# Mutating a minibinder against phosphopantetheine adenylyltransferase

The target, phosphopantetheine adenylyltransferase from Herpetosiphon aurantiacus: MTIAVYPASFDPITNGHLDVAARASRLFDELVLAVAHRPYKKLLFTTEQRIAMIRESVAHLPNVRVDAFSSLVVEYALEIGATVLVRGLRAATDFEHEFQMAHINHHLAPTLDTVCLMADQRFTLLSSSAVREIAAYGGDVSSFVPAHIALALKQAYQTHEESRA

The starting minibinder, 77 residues long: MEVEKEIIKKTEDEYEFYLKYGDNKIFVKAKLIGPDKMGLIAIYDAKSGKLLAIFIIPKFIFERVEELSEKFVKSLN

In silico complex, binder last:
């Protein structure tokens, strides 16, 4: 039984992340989407909001679950008995960073595989930060995220805008 | 239905082969990397040449390269 971990902030999860998750769910027996809980960082959504949005987005995938972690990702992976770390890559230039991280992780956890899934053409330029930026200026994000997340983004920037005013 | 393999290159440091499963065919290039004897497995769509995935494994072992590549091509079906 192989447990894989897909760690990210997911602020929010995008259709690019969901594509990677669906593909990883077909490769491994279990997949954990692990939300990085970093309370000192300026994130748009709380950890609880991000977990809820992800759970709704992956409810159709029976071998996928959602969790949060605050430790090093390698320590979390070992704690839950995962042997695979999943990453999404949008371009070949992202690989050098992932390769460096894999060498570091090897020294910390010599049994941990890393798999990088290359982004579908539809998502090569898609990131959470791009989605947040578009939404912040009132742009339509409905082709980049599920509907419940598009709504959450609209509400977050309406409330955020009112607070700044 | 079974995985069909066509070996192109197999040395102590490199392993290159095609895998076919159903309508999917991939080209696998694996090699030993770095001083830590890790394995890098690059998987390409055989028709388009597009890179689909990269596995980085703690040790370069032929059987692991085969296992992961076979799992990958089956997941495309």
């Amino acid at each position: 039984m192989t447990i894989a971990v897909y760690p990210a902030s997911f602020d929010p999860i995008t259709n690019g992340h969901l594509d990677v998750a669906a593909r990883a769910s077909r490769l491994f027996d279990e997949l954990v989407l692990a939300v990085a809980h970093r309370p000192y960082k300026k994130l748009l959504f709380t950890t609880e909001q991000r977990i809820a949005m992800i759970r709704e987005s992956v409810a159709h995938l029976p071998n996928v679950r959602v969790d949060a972690f605050s430790s090093l990702v390698v320590e979390y992976a070992l704690e839950i008995g995962a042997t695979v770390l999943v990453r999404g890559l949008r371009a070949a230039t992202d690989f050098e960073h992932e390769f460096q991280m894999a060498h570091i992780n090897h020294h910390l956890a010599p049994t941990l595989d890393t798999v990088c899934l290359m982004a579908d053409q539809r998502f090569t330029l898609l990131s959470s930060s791009a989605v947040r930026e578009i939404a912040a200026y009132g742009g339509d994000v409905s082709s980049f995220v599920p509907a419940h997340i598009a709504l959450a983004l609209k509400q977050a920037y309406q409330t955020h805008e009112e607070s700044r005013a | 239905m079974e995985v069909e393999k066509e070996i192109i290159k197999k040395t102590e440091d490199e392993y290159e082969f095609y895998l076919k499963y159903g309508d999917n065919k991939i080209f696998v290039k694996a090699k030993l990397i770095g001083p830590d004897k890790m394995g890098l497995i690059a998987i390409y769509d055989a028709k388009s040449g597009k890179l689909l995935a990269i596995f980085i494994i703690p040790k370069f072992i032929f059987e692991r390269v085969e296992e992961l590549s076979e799992k990958f091509v089956k997941s495309l079906n």

The site combines a target strand, running through Thr114 to Met118, with helical surfaces bearing Phe95, Phe99, His103 and His106, and Arg23, Arg26 and Leu27. The binder's fifth strand pairs with that strand, backbone to backbone.

Every structure here, like every gain, loss or lack of change, is a computational estimate rather than a measurement. Each mutant is compared with the parent sequence, the best design so far. Mutated residues belong to the binder, and their contact partners to the target.

## Met38Phe, Ile56Phe, Asn77Gln

Q: Loop residue Met38 touches target His103 and His106, strand residue Ile56 meets Phe99 and Ala102, and Asn77 has no steady partner. What happens with phenylalanine in place of both Met38 and Ile56, and glutamine in place of Asn77?

A: Predicted binding is weaker. Phe38 adds target Ala102, and Phe56 extends its packing to Phe95, Glu98, Thr114 and Cys116. Binder Asp36 stops resting against His106, but the contacts do not clearly explain the decline.

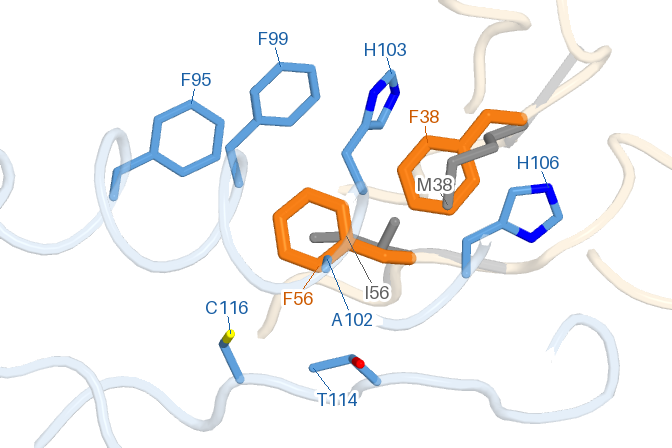
Phenylalanine in place of Ile56 and Met38, old side chains gray and new orange, with target Phe95, Phe99, His103 and His106 in blue. Dashes in these pictures mark polar contacts in a single prediction; the text counts only contacts that most of the models share.

## Lys50Asp, Leu52Val, Arg64Met

Q: Lys50 grazes target Gln121, Leu52 hydrogen-bonds through its backbone to Arg23 and Met118, and helical Arg64 forms a salt bridge with Asp113. What about aspartate in place of Lys50, valine in place of Leu52 and methionine in place of Arg64?

A: The mutant greatly underperforms in silico, and no reliable pose emerges. Uncharged methionine cannot form the salt bridge, which may contribute.

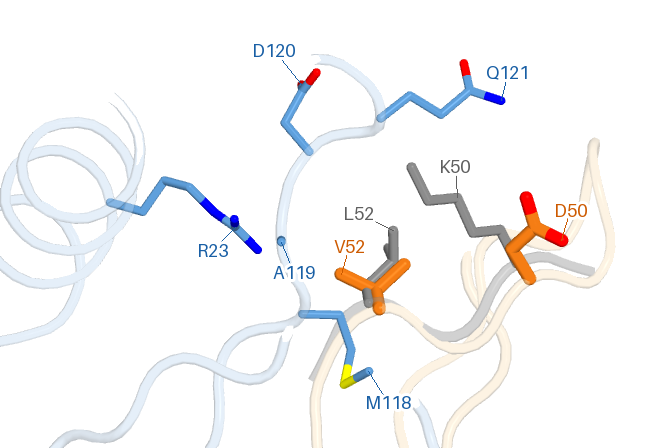
Valine in place of Leu52 and aspartate in place of Lys50, overlaid on the parent's pose near target Arg23, Met118 and Gln121.

## Ala53Ile, Ile54Met, Phe72Trp

Q: Ala53 skims the target strand, Ile54 meets Phe95 and pairs with Cys116, and helical Phe72 rests on Leu27. What follows from isoleucine in place of Ala53, methionine in place of Ile54 and tryptophan in place of Phe72?

A: Predicted binding is much weaker. The binder docks differently, with Ile53 against target Phe99 and Ala102, and Trp72 against Phe95 and Phe99. The added bulk may not fit the original arrangement.

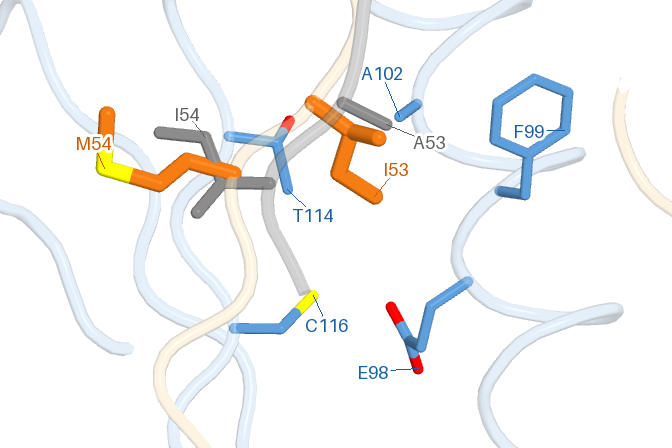
Isoleucine in place of Ala53 and methionine in place of Ile54 near target Phe99, Thr114 and Cys116, with the parent overlaid on the new pose.

## Asp36Asn, Met38Asn, Leu40Tyr

Q: Loop residue Asp36 touches target His106 and hydrogen-bonds to His107, Met38 contacts His103 and His106, and fourth-strand Leu40 meets Phe95. Suppose we put asparagine in place of both Asp36 and Met38, and tyrosine in place of Leu40?

A: This is predicted to be very harmful. Asn38 hydrogen-bonds to His103, but Asn36 and Tyr40 make no lasting contact. The new bond probably cannot repay the lost packing.

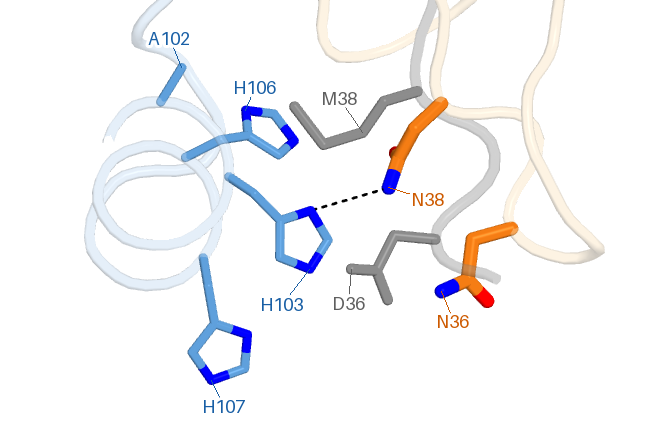
Asparagine in place of Met38 and Asp36, beside target His103, His106 and His107.

## Ile33Tyr, Leu40Glu, Ile57Ala

Q: Loop residue Ile33 lies against target Phe99, Leu40 against Phe95, and strand residue Ile57 against Asp113. How do tyrosine in place of Ile33, glutamate in place of Leu40 and alanine in place of Ile57 fare?

A: Together they underperform badly in silico. All three positions disengage, and binder Asp36 loses His106 and His107. A charge likely suits the aromatic patch poorly, and alanine may be too short to reach Asp113.

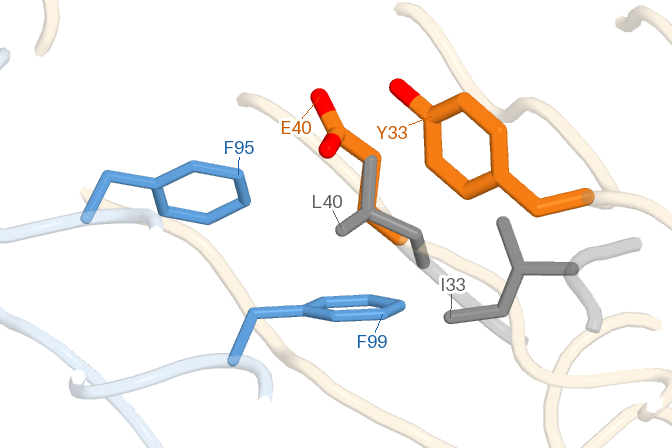
Glutamate in place of Leu40 and tyrosine in place of Ile33, with target Phe95 and Phe99.

## Ile33Val, Phe55Met, Lys71Phe

Q: Ile33 contacts target Phe99, strand residue Phe55 covers Val115, and helical Lys71 leans on Leu27. What would you expect of valine in place of Ile33, methionine in place of Phe55 and phenylalanine in place of Lys71?

A: Predicted binding is far weaker, with no dependable pose. Losing the ring over Val115 could matter, though its effect is not isolated.

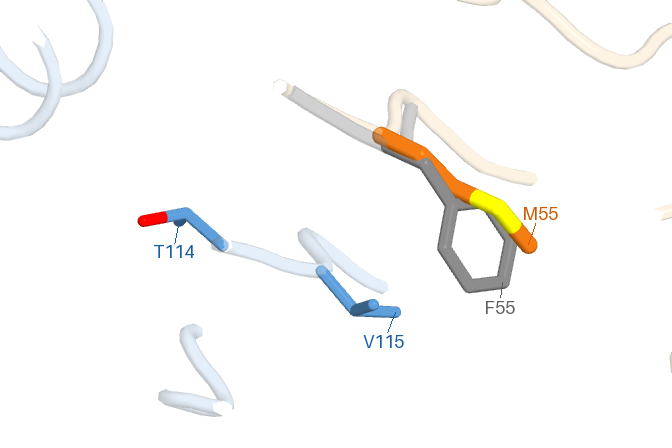
Methionine in place of Phe55, near target Thr114 and Val115.

## Ile33Met, Ile56Met, Arg64Met

Q: Ile33 and Ile56 share target Phe99, while Arg64 pairs with Asp113. What does methionine in place of all three do?

A: It is predicted to be strongly harmful. Met56 adds packing against Glu98 and Thr114, but Met33 and Met64 lack steady partners, and binder Asp36 loses its histidine contacts. These losses, including the salt bridge, plausibly outweigh the gain.

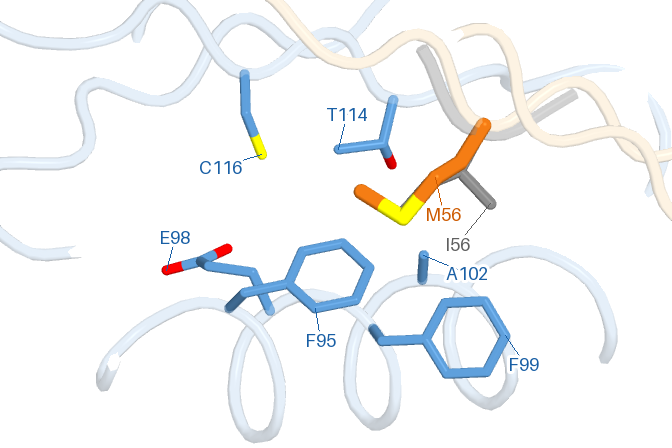
Methionine in place of Ile56, among target Glu98, Phe99, Ala102 and Thr114.

## Leu40Val, Ala53Trp, Ile57Val

Q: Leu40 meets target Phe95, Ala53 brushes Cys116 through Met118, and Ile57 touches Asp113. What comes of valine in place of both Leu40 and Ile57, with tryptophan in place of Ala53?

A: In silico, the mutant underperforms by a wide margin and cannot be placed with confidence. Tryptophan may crowd the paired strands.

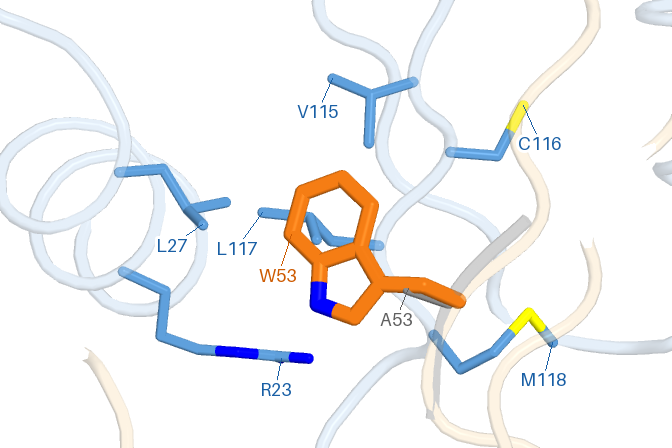
Tryptophan in place of Ala53, overlaid on the parent's pose near target Leu27, Val115 and Leu117.

## Phe55Gln, Arg64Lys, Phe72Leu

Q: Phe55 covers target Val115, Arg64 bridges to Asp113, and Phe72 sits against Leu27. What about glutamine in place of Phe55, lysine in place of Arg64 and leucine in place of Phe72?

A: Predicted binding is much weaker, and the pose is uncertain. Lysine keeps the charge, so the lost rings or arginine's particular geometry may be responsible.

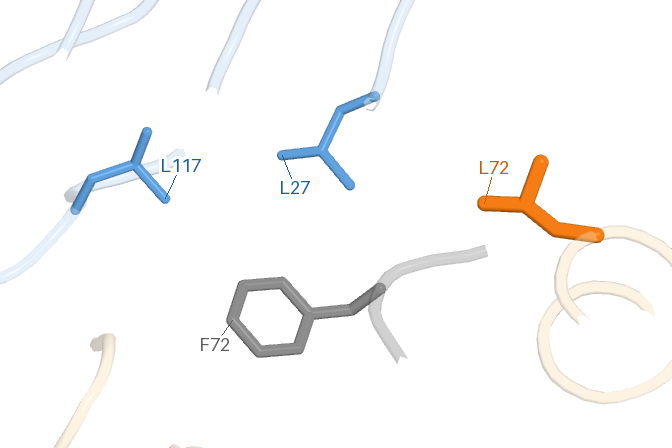
Leucine in place of Phe72, overlaid on the parent's pose beside target Leu27 and Leu117.

## Leu51Met, Arg64Tyr, Lys71Val

Q: Loop residue Leu51 touches target Met118, Arg64 pairs with Asp113, and Lys71 meets Leu27. Suppose we use methionine in place of Leu51, tyrosine in place of Arg64 and valine in place of Lys71?

A: The combination is predicted to be very harmful. Without a trustworthy pose, we can only suspect the missing salt bridge, or valine's poor fit in helices.

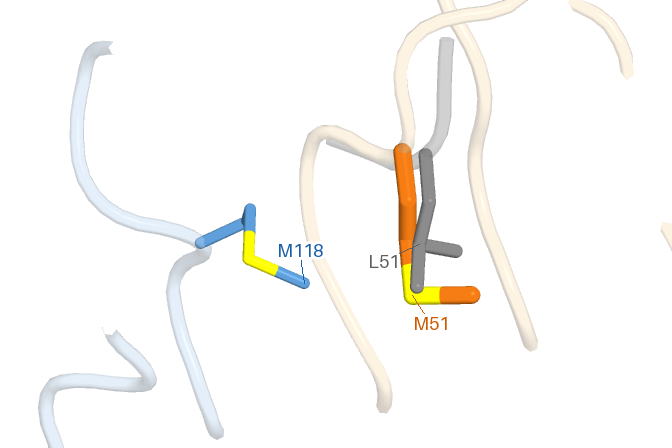
Methionine in place of Leu51, beside target Met118.

## Leu40Met, Phe55Ile, Lys71Tyr

Q: Leu40, Phe55 and Lys71 contact target Phe95, Val115 and Leu27, respectively. How do methionine in place of Leu40, isoleucine in place of Phe55 and tyrosine in place of Lys71 compare?

A: They underperform sharply in silico. Met40 and Ile55 keep their partners, Tyr71 only grazes Leu27, and binder Ile57 loses Asp113. These modest shifts hardly explain so large a drop.

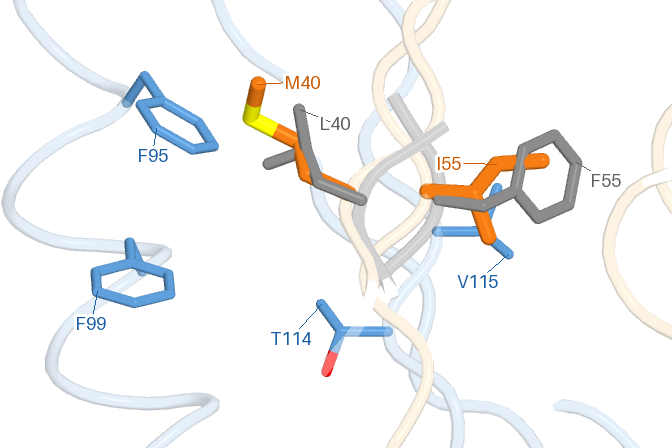
Isoleucine in place of Phe55 and methionine in place of Leu40, with target Val115, Phe95 and Phe99.

## Leu40Ile, Leu52Trp, Ala53Tyr

Q: Leu40 touches target Phe95, Leu52 hydrogen-bonds to Arg23 and Met118, and Ala53 skims the target strand. What happens with isoleucine in place of Leu40, tryptophan in place of Leu52 and tyrosine in place of Ala53?

A: Predicted binding is far weaker, and no convincing pose appears. Adjacent large rings might obstruct strand pairing.

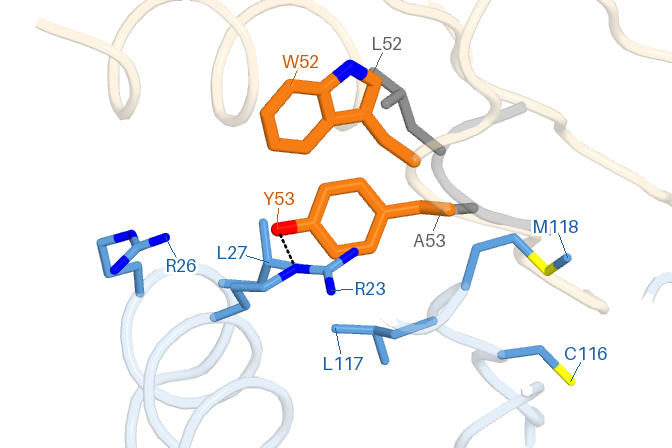
Tyrosine in place of Ala53 and tryptophan in place of Leu52, near target Arg23, Leu27, Leu117 and Met118.

## Pro58Val, Arg64Phe, Lys71Glu

Q: Loop residue Pro58 nestles against target Pro110 through Asp113, Arg64 bridges to Asp113, and Lys71 touches Leu27. What of valine in place of Pro58, phenylalanine in place of Arg64 and glutamate in place of Lys71?

A: The mutant underperforms in silico. Val58 gains His106 and a backbone hydrogen bond to Asp113, while Phe64 and Glu71 only brush their partners. Losing the salt bridge may cost more than the new bond supplies.

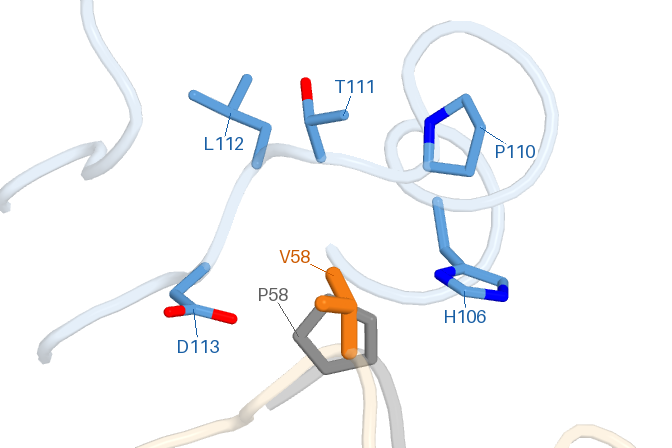
Valine in place of Pro58, beside target His106 and Pro110 through Asp113.

## Leu40Ile, Pro58Asn, Lys71Asn

Q: Leu40 meets target Phe95, Pro58 lies along Pro110 through Asp113, and Lys71 leans on Leu27. What follows from isoleucine in place of Leu40 and asparagine in place of both Pro58 and Lys71?

A: Predicted binding is stronger, and this mutant becomes the parent sequence. Ile40 shifts to Phe99, and Asn71 just grazes Leu27. Asn58 touches His106, hydrogen-bonds to the backbone of Pro110, and bonds through its own backbone to Asp113. Unlike proline, asparagine can donate hydrogen bonds, which may suit this target loop, though no single mutation can be credited.

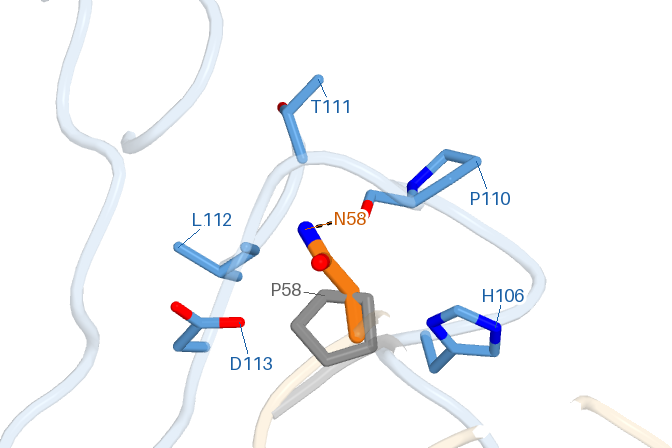
Asparagine in place of Pro58, beside target His106 and Pro110 through Asp113.

## Gly34Thr, Met38Phe, Ile56Phe

Q: Loop residue Gly34 has no steady partner, Met38 touches target His103 and His106, and Ile56 now meets Phe95, Phe99 and Ala102. What about threonine in place of Gly34 and phenylalanine in place of both Met38 and Ile56?

A: The mutant outperforms the parent sequence in silico, and all three mutations stay. Thr34 brushes His103 and His106, Phe38 adds Phe99 and Ala102, and Phe56 spreads onto Glu98, Thr114 and Cys116. Binder Asp36 switches its hydrogen bond from His103 to His106, while Ile33 loses Phe99. The same two rings appear in the underperforming first mutant, so their value probably depends on the accompanying mutations.

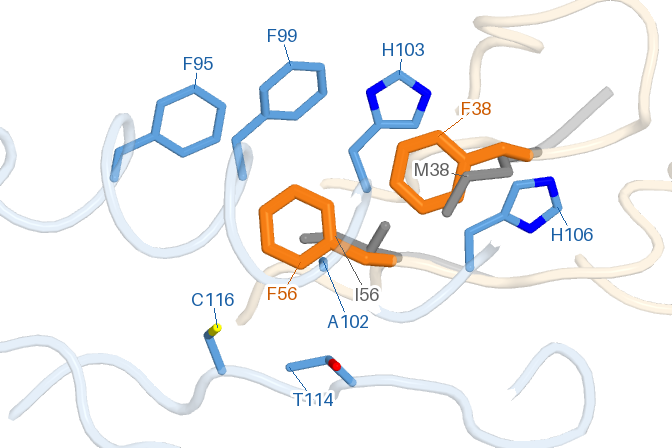
Phenylalanine in place of Ile56 and Met38, among target Phe95, Phe99, Ala102, His103 and His106.

## What the target asks of a binder

The best design carries Thr34, Phe38, Ile40, Phe56, Asn58 and Asn71. It far outperforms the start in silico, with a confidently predicted interface.

Its sequence: MEVEKEIIKKTEDEYEFYLKYGDNKIFVKAKLITPDKFGIIAIYDAKSGKLLAIFFINKFIFERVEELSENFVKSLN

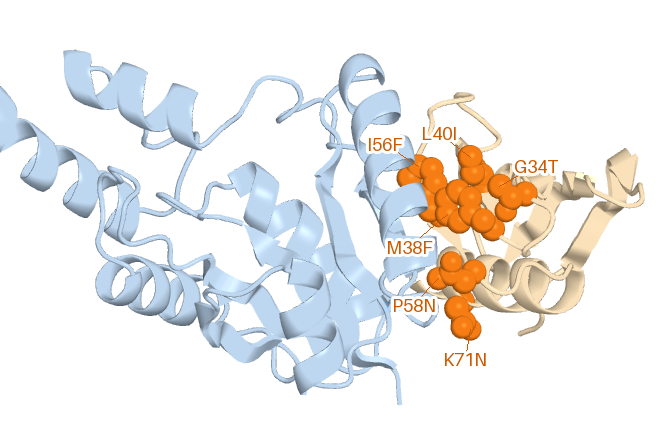
The final complex, with the target pale blue, the binder pale orange and the mutated side chains as orange spheres.

The predictions favor a binder strand whose residues 52, 54 and 56 pair with target Met118, Cys116 and Thr114. Around target Phe95, Phe99 and Ala102 they favor hydrophobic side chains, here Phe38, Ile40, Ile54 and Phe56 in combination. Polar groups suit the edge: binder Asp36 and Asn58 bond to His106, Asn58 also bonds to the backbone of Pro110 and Leu112, and Arg64 pairs with Asp113. Binder Phe55 and Phe72 supply rings for Val115 and Leu27, with further packing from Leu51, Ile57 and Ser75.

The predictions disfavor bulk at binder position 53, tyrosine or glutamate at 40, and replacing Arg64, Phe55 or Phe72. Because mutations always come in groups, these are patterns rather than isolated effects, and extra contacts alone do not guarantee stronger predicted binding.